The target is a DUF3224 domain-containing protein from Paraglaciecola.

Target sequence: MQNLTGQFQIKDWQETTQSEYEEGKRSLAKVKLEYSGDIVGTSDLQYLLSYQADGSAEFVGFETIQASVNDISGYLILRHLGQFVNGVASSQFEIIQSSIDDNLIGLKGDFTSGENGVAGYTIHLN

Starting nanobody binder, numbered sequentially along the chain: QVQLVESGGGLVQAEGSLRLSCLVSGDTFSSSTAGWYRQAPGKQREFVARITWAGLIKYADSVRGRFTISKDNSKKTLYLQMGSLQPEDTAVYYCRLDFGSPYWGQGTQVTVSS

Backbone model:
Amino acid sequence: MQNLTGQFQIKDWQETTQSEYEEGKRSLAKVKLEYSGDIVGTSDLQYLLSYQADGSAEFVGFETIQASVNDISGYLILRHLGQFVNGVASSQFEIIQSSIDDNLIGLKGDFTSGENGVAGYTIHLN
Amino acid sequence: QVQLVESGGGLVQAEGSLRLSCLVSGDTFSSSTAGWYRQAPGKQREFVARITWAGLIKYADSVRGRFTISKDNSKKTLYLQMGSLQPEDTAVYYCRLDFGSPYWGQGTQVTVSS
Repeated sequence: MQNLTGQFQIKDWQETTQSEYEEGKRSLAKVKLEYSGDIVGTSDLQYLLSYQADGSAEFVGFETIQASVNDISGYLILRHLGQFVNGVASSQFEIIQSSIDDNLIGLKGDFTSGENGVAGYTIHLN
Repeated sequence: QVQLVESGGGLVQAEGSLRLSCLVSGDTFSSSTAGWYRQAPGKQREFVARITWAGLIKYADSVRGRFTISKDNSKKTLYLQMGSLQPEDTAVYYCRLDFGSPYWGQGTQVTVSS
């Protein structure tokens, strides 16, 4: 079985400042995504972001994808660890729950954003 | 969905001034790095200026001292005040907003005549 690949599009992004400190701030973003490629569906995710004054950030988050994979429908829960630098977001994530296929649990993947809310993702199959 | 709409471009004589505006829809403006880029015919898009959420500003060397970037979070508007304009400043000017990915406006034409 080859890696799962595709793209997602940011459909909604609502971000609120949680706290500010001398050279940074913490924000919570609630984001909705639409997946295409090997994963087809929609997701809701929450990022907790730690910004530096230069606009870069590190973030963590959880994502629930309501998806179809290999014509099997269900949900995936992803745990994200990532960074946002010069407008580009990237994440190393892990599938921590799946109703689609138990063999997906524990798989790791990544995404890197392109432009205008589009990103490419890869989930690595062992 | 975020939309970026630039305005304020036009034809101006050398040594003149223009003020560009970029109106941003959505709630992300205050948290985002916002900036201006430009593209002259036959050239690559180049950086002009940016301002971060914290107010940290950078300019390209070619515009330092002549251009001023600013923003108004309550109006969700990014500005570029352009002074001492030269024919070499002729380009399409694009607004850029960084949140989750870079987002671009459609651009506004600035033409500087000698």

All structures and binding effects here are computed predictions, and none has been measured.

Q: Does the target get a stronger partner with tyrosine in place of the binder's Thr28, arginine in place of Ser31 and glutamine in place of Trp53? Thr28 rests on target Trp13, and Ser31 hydrogen-bonds to target Lys25. Trp53 covers target Gly24, Lys25, Tyr51, Gln52 and Ala53, hydrogen-bonding to the Gln52 backbone.

A: No, a far weaker one is predicted, so the starting design remains the baseline. No reliable bound arrangement emerges. Losing the broad tryptophan ring is a plausible cause, although the edits cannot be separated.

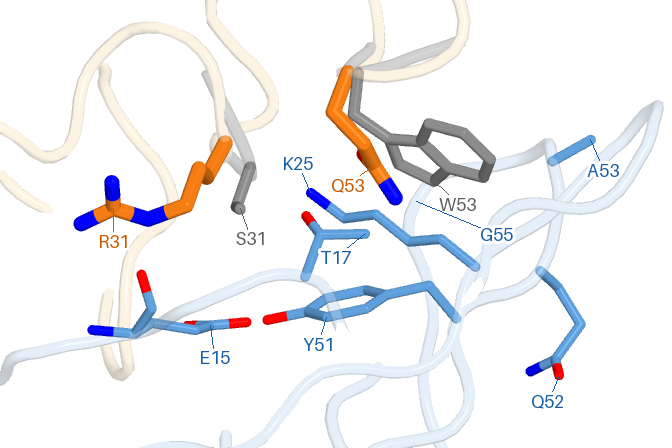
Glutamine in place of Trp53 and arginine in place of Ser31 near target Lys25 and Tyr51, with old side chains gray, new ones orange and target residues blue. Only one of the repeated predictions is pictured each time, with dashes for its possible hydrogen bonds; only those that persist from model to model count as bonds in the text.

Q: What is the effect of valine in place of Thr28, which lies against target Trp13?

A: Favourable: predicted binding improves, and this design becomes the baseline. Valine keeps the contact. It has a methyl where threonine has a hydroxyl, which probably suits the largely nonpolar ring better.

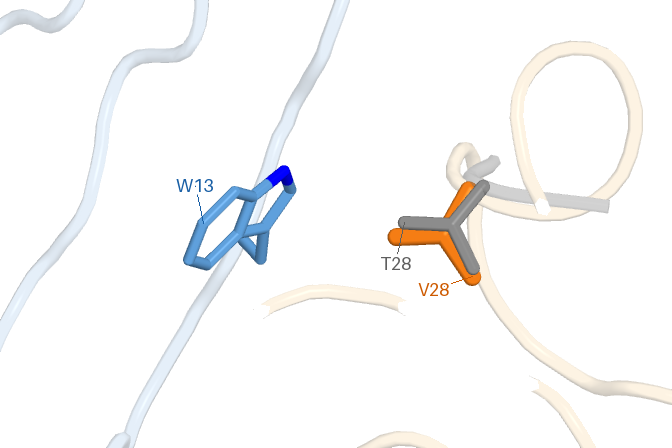
Valine in place of Thr28, beside target Trp13.

Q: How does binding shift, if at all, with lysine in place of Ala54, which touches target Ala53?

A: It hardly shifts in the prediction, and the baseline stays. Lysine keeps that contact and hydrogen-bonds to the backbone of target Glu22. Restraining a long, flexible side chain may cost about what the bond earns.

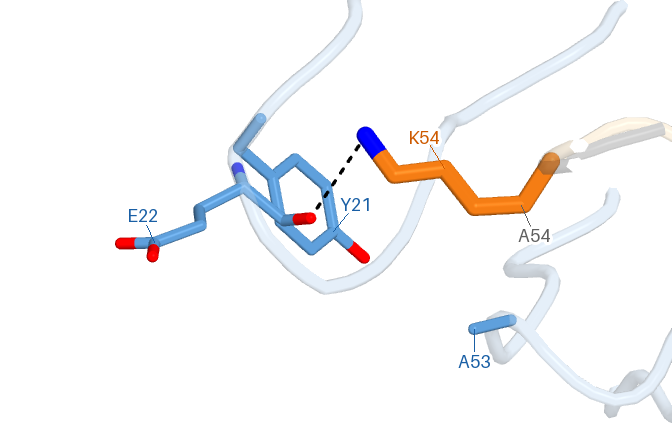
Lysine in place of Ala54, with target Tyr21, Glu22 and Ala53.

Q: Suppose the binder has glutamate in place of Asp27, isoleucine in place of Leu56, tyrosine in place of Asp98 and asparagine in place of Tyr103. On the target, the old residues respectively graze Trp13 through Glu15, touch Asp54, meet Phe84 and Gly87, and cover Asn116 and Gly117. Is it a poorer binder?

A: Yes, far poorer by prediction, and the baseline holds. The binder cannot be placed reliably, so contacts offer no explanation. One possibility is that bulky tyrosine does not fit at position 98.

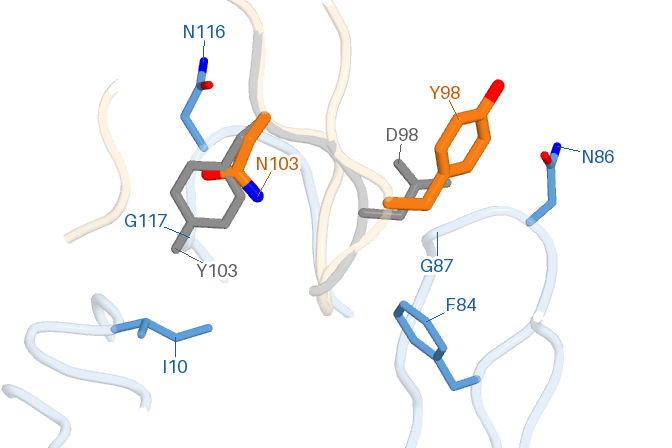
Tyrosine in place of Asp98 and asparagine in place of Tyr103, overlaid on the baseline pose near target Phe84, Gly87 and Asn116.

Q: Is the binder a stronger partner with arginine in place of Ser31, methionine in place of Arg96, isoleucine in place of Phe99 and tryptophan in place of Tyr103? Ser31 hydrogen-bonds to target Lys25, and Arg96 to the target's Asn86 backbone. Phe99 meets target Trp13, while Tyr103 covers target Asn116 and Gly117.

A: No, it is modelled as weaker, so the baseline stands. Arg31 bonds to Lys25 through its own backbone, Ile99 and Trp103 keep their predecessors' partners, and Trp103 adds target Ile10. Met96 has no lasting contact. Binder Arg45 gains a salt bridge to target Glu115, but contacts lost at binder Val28, Asp98 and Gly100 may outweigh the gains.

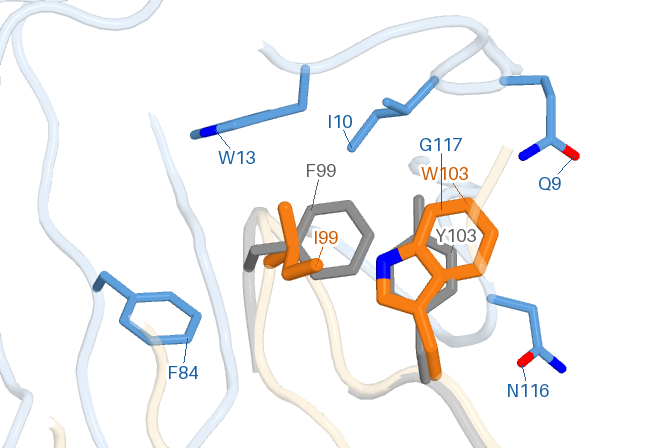
Tryptophan in place of Tyr103 and isoleucine in place of Phe99, with target Ile10, Trp13 and Asn116.

Q: What is the effect of serine in place of Thr33, tyrosine in place of Trp53, valine in place of Phe99 and arginine in place of Pro102? Thr33 grazes target Asp54 and Gly55, Trp53 covers the patch around target Lys25 and Tyr51, and Phe99 meets target Trp13. Pro102 touches target Gly87 and pairs backbones with target Asn116.

A: Favourable: computed binding improves, and all four edits enter the baseline. Ser33 stays peripheral, Tyr53 covers much the same patch, and Val99 still meets Trp13. Arg102 keeps proline's contacts, reaches target Glu115 and adds hydrogen bonds to the backbones of target Asn86 and Gly87. Unlike proline, arginine has a backbone NH to donate, which may help, though no edit is isolated.

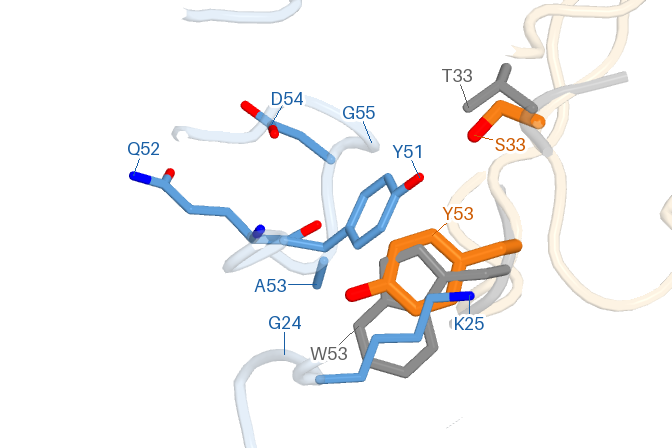
Tyrosine in place of Trp53 and serine in place of Thr33, with target Lys25, Tyr51 and Gly55.

Q: How does binding respond to glycine in place of Ser31, arginine in place of Tyr53 and arginine in place of Asp98? Ser31's backbone bonds to target Lys25, Tyr53 lies across the target's Lys25 and Tyr51 patch, and Asp98 touches target Phe84 and Gly87.

A: It shifts sharply downward in the prediction, leaving the baseline unchanged. There is no dependable complex to inspect. Exchanging a ring for a positive charge beside Lys25 could hurt, as could reversing the charge at position 98.

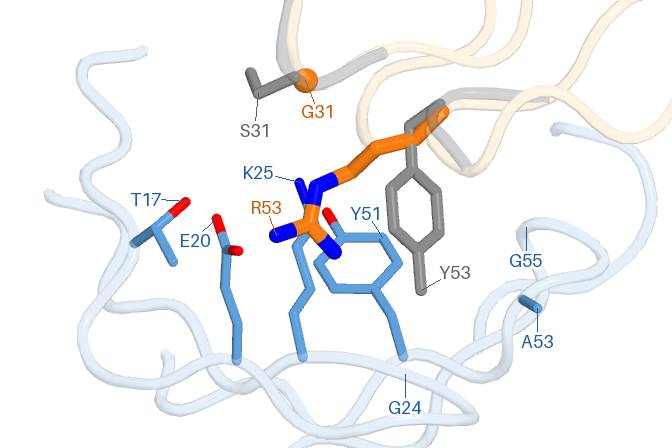
Arginine in place of Tyr53 and glycine in place of Ser31, overlaid on the baseline pose near target Lys25 and Tyr51.

Q: Would the binder be poorer with valine in place of Tyr53, asparagine in place of Asp98 and asparagine in place of Tyr103? These sit respectively on the target's Lys25 and Tyr51 patch, its Phe84 and Gly87, and its Asn116 and Gly117.

A: Yes, it is expected to be much poorer, and the baseline is kept. Its position on the target is uncertain, but removing both aromatic rings plausibly sacrifices packing in CDR2 and CDR3 at once.

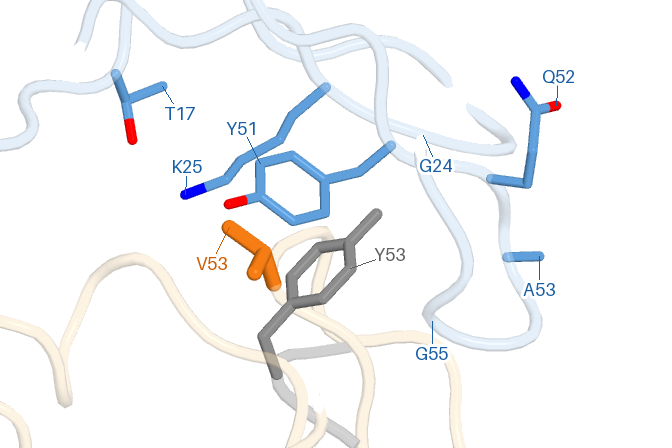
Valine in place of Tyr53, with target Lys25, Tyr51 and Gln52.

Q: Does a stronger partner result from glutamine in place of Thr52, glutamine in place of Tyr53 and phenylalanine in place of Tyr103? Thr52 bonds to the target's Ala53 backbone and touches its Asp54. Tyr53 covers its usual patch, bonding to the target's Gln52 backbone, and Tyr103 rests on target Asn116 and Gly117.

A: No, a weaker one is predicted, and the baseline remains. The binder's new Gln52 bonds to the target's Asp54 backbone, and Phe103 preserves tyrosine's contacts. Binder Gln53 retains only target Lys25 and Tyr51, without the hydrogen bond. That smaller footprint may contribute to the decline.

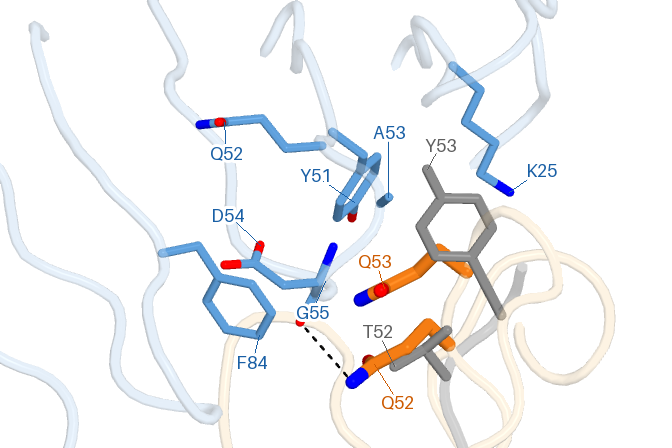
Glutamine in place of both Tyr53 and Thr52, with target Lys25, Tyr51 and Asp54.

Q: What is the effect of alanine in place of Gly100, which lightly brushes target Ile10, Trp13, Phe84, Ala89 and Ser113?

A: Unfavourable: modelled binding suffers, so the baseline keeps glycine. Alanine touches Trp13 and its backbone bonds to Ser113. However, binder Ser101 loses bonds to target Gly114 and Asn116, and binder Arg102 stops resting on target Glu115. Even a methyl group seems enough to disturb this closely fitted loop.

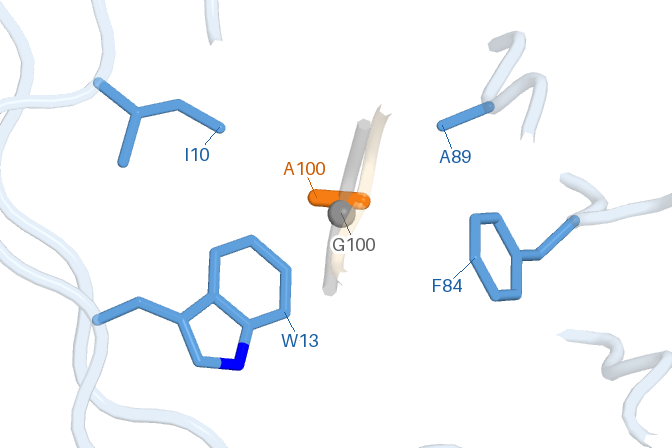
Alanine in place of Gly100, among target Ile10, Trp13, Phe84 and Ala89.

Q: Does binding shift with glycine in place of Thr52, arginine in place of Tyr53, glycine in place of Arg96 and histidine in place of Tyr103? The first three old residues hydrogen-bond to target Ala53, Gln52 and Asn86 respectively, and Tyr103 covers target Asn116 and Gly117.

A: Predicted binding falls steeply, and the baseline is retained. No trustworthy placement is found. The glycines remove contacting side chains and may loosen the loops, compounding the loss of the ring at position 53.

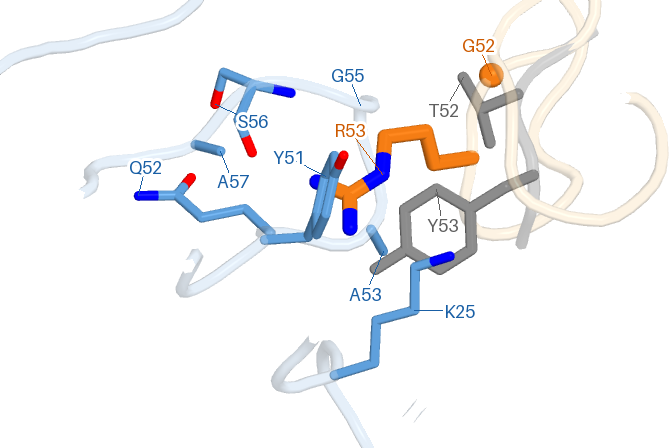
Arginine in place of Tyr53 and glycine in place of Thr52, overlaid on the baseline pose near target Lys25, Tyr51 and Ala53.

Q: Suppose isoleucine stands in place of Arg50, which only skims target Asp54 and Gly55. Is the binder poorer?

A: No, it is predicted to be about as good, and the baseline keeps arginine. Isoleucine makes no persistent contact, suggesting that this position contributes little directly.

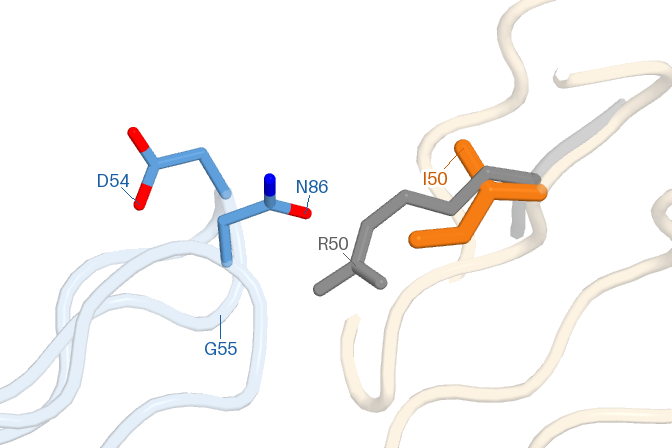
Isoleucine in place of Arg50, with target Asp54, Gly55 and Asn86.

Q: Does the target gain a stronger partner with aspartate in place of Ser33, asparagine in place of both Arg50 and Thr52, and arginine in place of Leu56? Ser33 and Arg50 graze the target around Gly55, Thr52 engages target Ala53 and Asp54, and Leu56 now touches target Ala53.

A: No, the computed partner is weaker, and the baseline stays. Asp33 remains marginal, Asn50 has no stable contact, and Asn52 keeps the Ala53 bond but leaves Asp54. Arg56 forms a salt bridge with target Glu23, while binder Tyr53 and Ala54 lose their packing against Ala53. New charge pairing may not repay that looser fit.

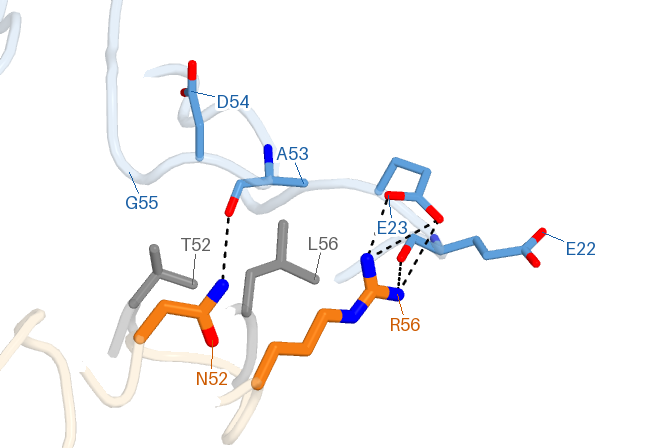
Asparagine in place of Thr52 and arginine in place of Leu56, with target Glu23, Ala53 and Asp54.

Q: What is the effect of histidine in place of Ser31, phenylalanine in place of Tyr53 and serine in place of Arg96? The old residues hydrogen-bond to target Lys25, Gln52 and Asn86 respectively.

A: Neutral: predicted binding is essentially unaltered, and the baseline is kept. His31 preserves the backbone bond, Ser96 loses touch with the target, and Phe53 packs like tyrosine without its hydrogen bond. The ring appears to matter more than the hydroxyl, and Arg96 seems dispensable in this combination.

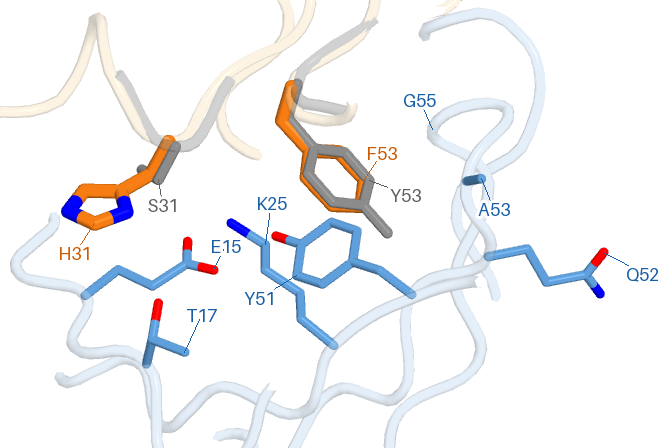
Phenylalanine in place of Tyr53 and histidine in place of Ser31, with target Glu15, Lys25 and Tyr51.

Q: Which way, if any, does binding move with alanine in place of Ser33, leucine in place of Tyr53 and arginine in place of Tyr103? Ser33 skims target Gly55, while the tyrosines cover the target's Lys25 and Tyr51 patch and its Asn116 and Gly117.

A: Far downward, according to the prediction, so the baseline holds. The bound arrangement is unresolved. Leucine is hydrophobic but not flat, and may be a poor substitute for a ring, though the other edits could also be responsible.

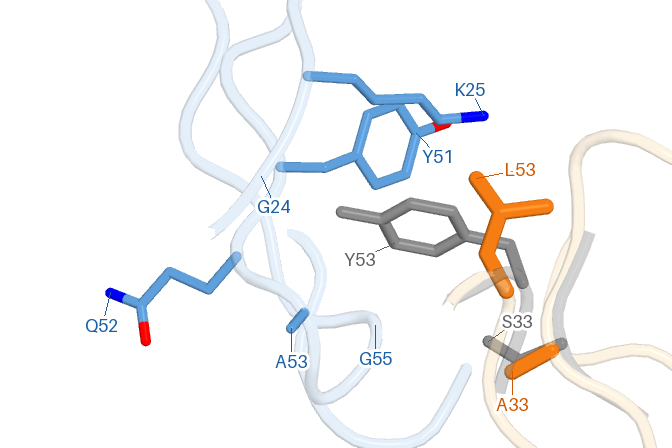
Leucine in place of Tyr53 and alanine in place of Ser33, overlaid on the baseline pose near target Lys25, Tyr51 and Gly55.

Q: Would the binder be poorer with serine in place of Thr52, phenylalanine in place of Tyr53, leucine in place of Arg96 and valine in place of Ser101? The first three old residues bond to target Ala53, Gln52 and Asn86, and Ser101 to the backbones of target Gly114, Asn116 and Gly117.

A: Yes, far poorer as modelled, and the baseline stands. Ser52 keeps threonine's contacts, Phe53 keeps most of the packing, and Leu96 finds no steady partner. Val101 touches target Ile10 and Ser113 but lacks serine's hydrogen bonds. Since an earlier design tolerates Phe53 and the loss of Arg96, suspicion falls on Val101, without proof.

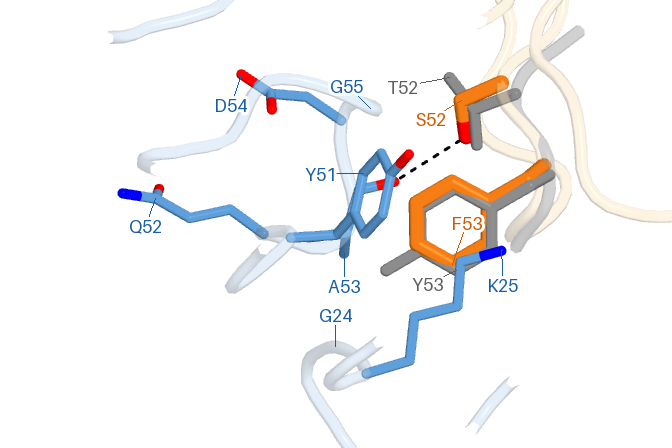
Phenylalanine in place of Tyr53 and serine in place of Thr52, with target Tyr51, Ala53 and Asp54.

Q: Is the binder a stronger partner with isoleucine in place of Ser31, tryptophan in place of Tyr53 and isoleucine in place of Val99? Ser31's backbone bonds to target Lys25, Tyr53 covers the patch around target Tyr51, and Val99 meets target Trp13.

A: Yes, a stronger one is predicted, and these edits join the baseline. Ile31 keeps the backbone bond and adds packing against target Glu15. Trp53 regains target Gly24 while leaving target Gly55, and Ile99 stays on Trp13. Binder Arg102 gains a salt bridge to target Glu115. Larger nonpolar surfaces probably fill the interface better, but their individual shares are unknown.

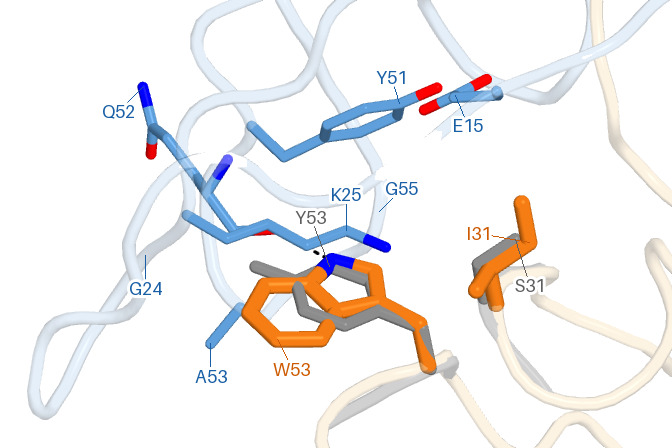
Tryptophan in place of Tyr53 and isoleucine in place of Ser31, with target Glu15, Gly24 and Lys25.

Q: What is the effect of serine in place of Arg50, arginine in place of Gly100 and asparagine in place of Ser101? Arg50 skims target Asp54, Gly55 and Asn86, Gly100 brushes the surface around target Ile10 and Trp13, and Ser101 bonds to the target's Gly117 backbone.

A: Strongly unfavourable: computed binding suffers greatly, and the baseline remains. Ser50 has no lasting contact, Asn101 keeps the bond, and Arg100 presses against Ile10 and Trp13. Binder Arg102 loses its packing and salt bridge with target Glu115. As with alanine, a side chain at position 100 may displace its neighbours.

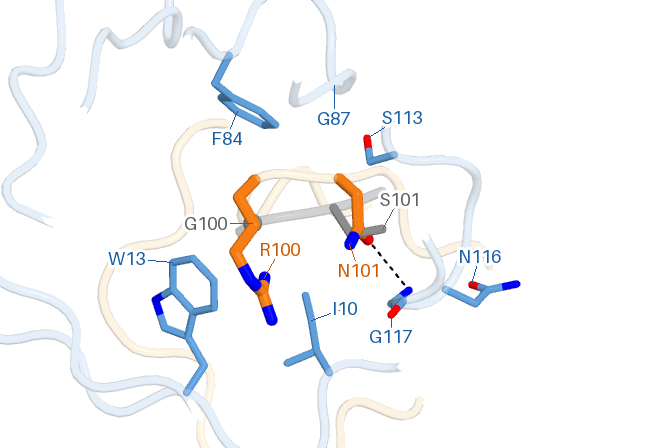
Asparagine in place of Ser101 and arginine in place of Gly100, with target Ile10, Trp13 and Gly117.

Q: How does binding shift, if at all, with serine in place of Asp98, which lies against target Phe84 and Gly87?

A: It shifts downward in the prediction, so the baseline keeps aspartate. The shorter serine scarcely reaches either residue, and binder Arg96 loses its bond to the target's Asn86 backbone. Aspartate may both fill this space and use its charge to orient Arg96.

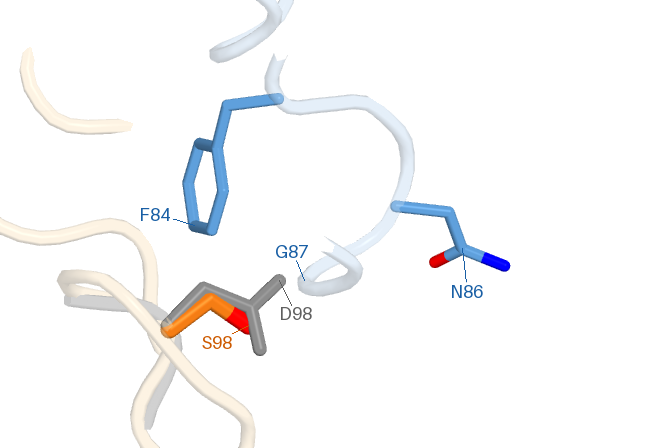
Serine in place of Asp98, with target Phe84, Asn86 and Gly87.

The best design overall has valine in place of Thr28, isoleucine in place of Ser31, serine in place of Thr33, isoleucine in place of Phe99 and arginine in place of Pro102. It is predicted to bind far better than the starting design, with a confidently modelled interface.

Final sequence: QVQLVESGGGLVQAEGSLRLSCLVSGDVFSISSAGWYRQAPGKQREFVARITWAGLIKYADSVRGRFTISKDNSKKTLYLQMGSLQPEDTAVYYCRLDIGSRYWGQGTQVTVSS

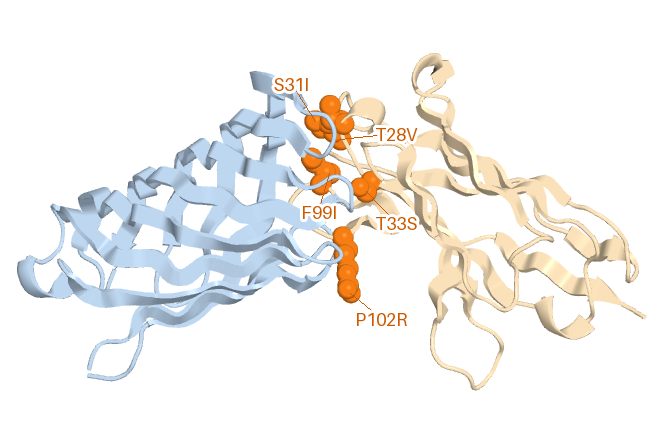
The whole final complex, with the target pale blue, the binder pale orange and side chains that differ from the start as orange spheres.

The predictions favour an interface carried by CDR2 and CDR3. In CDR2, they favour an aromatic ring at position 53 over target Lys25 and Tyr51, with tryptophan in the best design. Every nonaromatic replacement fares worse, although always alongside other edits. Binder Thr52, Ala54 and Leu56 complete the fit around target Ala53.

In CDR3, single edits support aspartate at 98 and glycine at 100. Combined edits suggest a hydrophobic residue at 99 against target Trp13, a small hydrogen-bonding serine at 101, arginine at 102 reaching target Asn86, Gly87 and Glu115, and tyrosine at 103 over target Asn116 and Gly117. In CDR1, valine at 28 helps on its own, and isoleucine at 31 belongs to an improving combination.

The predictions discourage removing the rings at 53 and 103, shortening Asp98 or crowding Gly100. A new contact appears to be worth little when it disturbs the packing and backbone hydrogen bonds around it.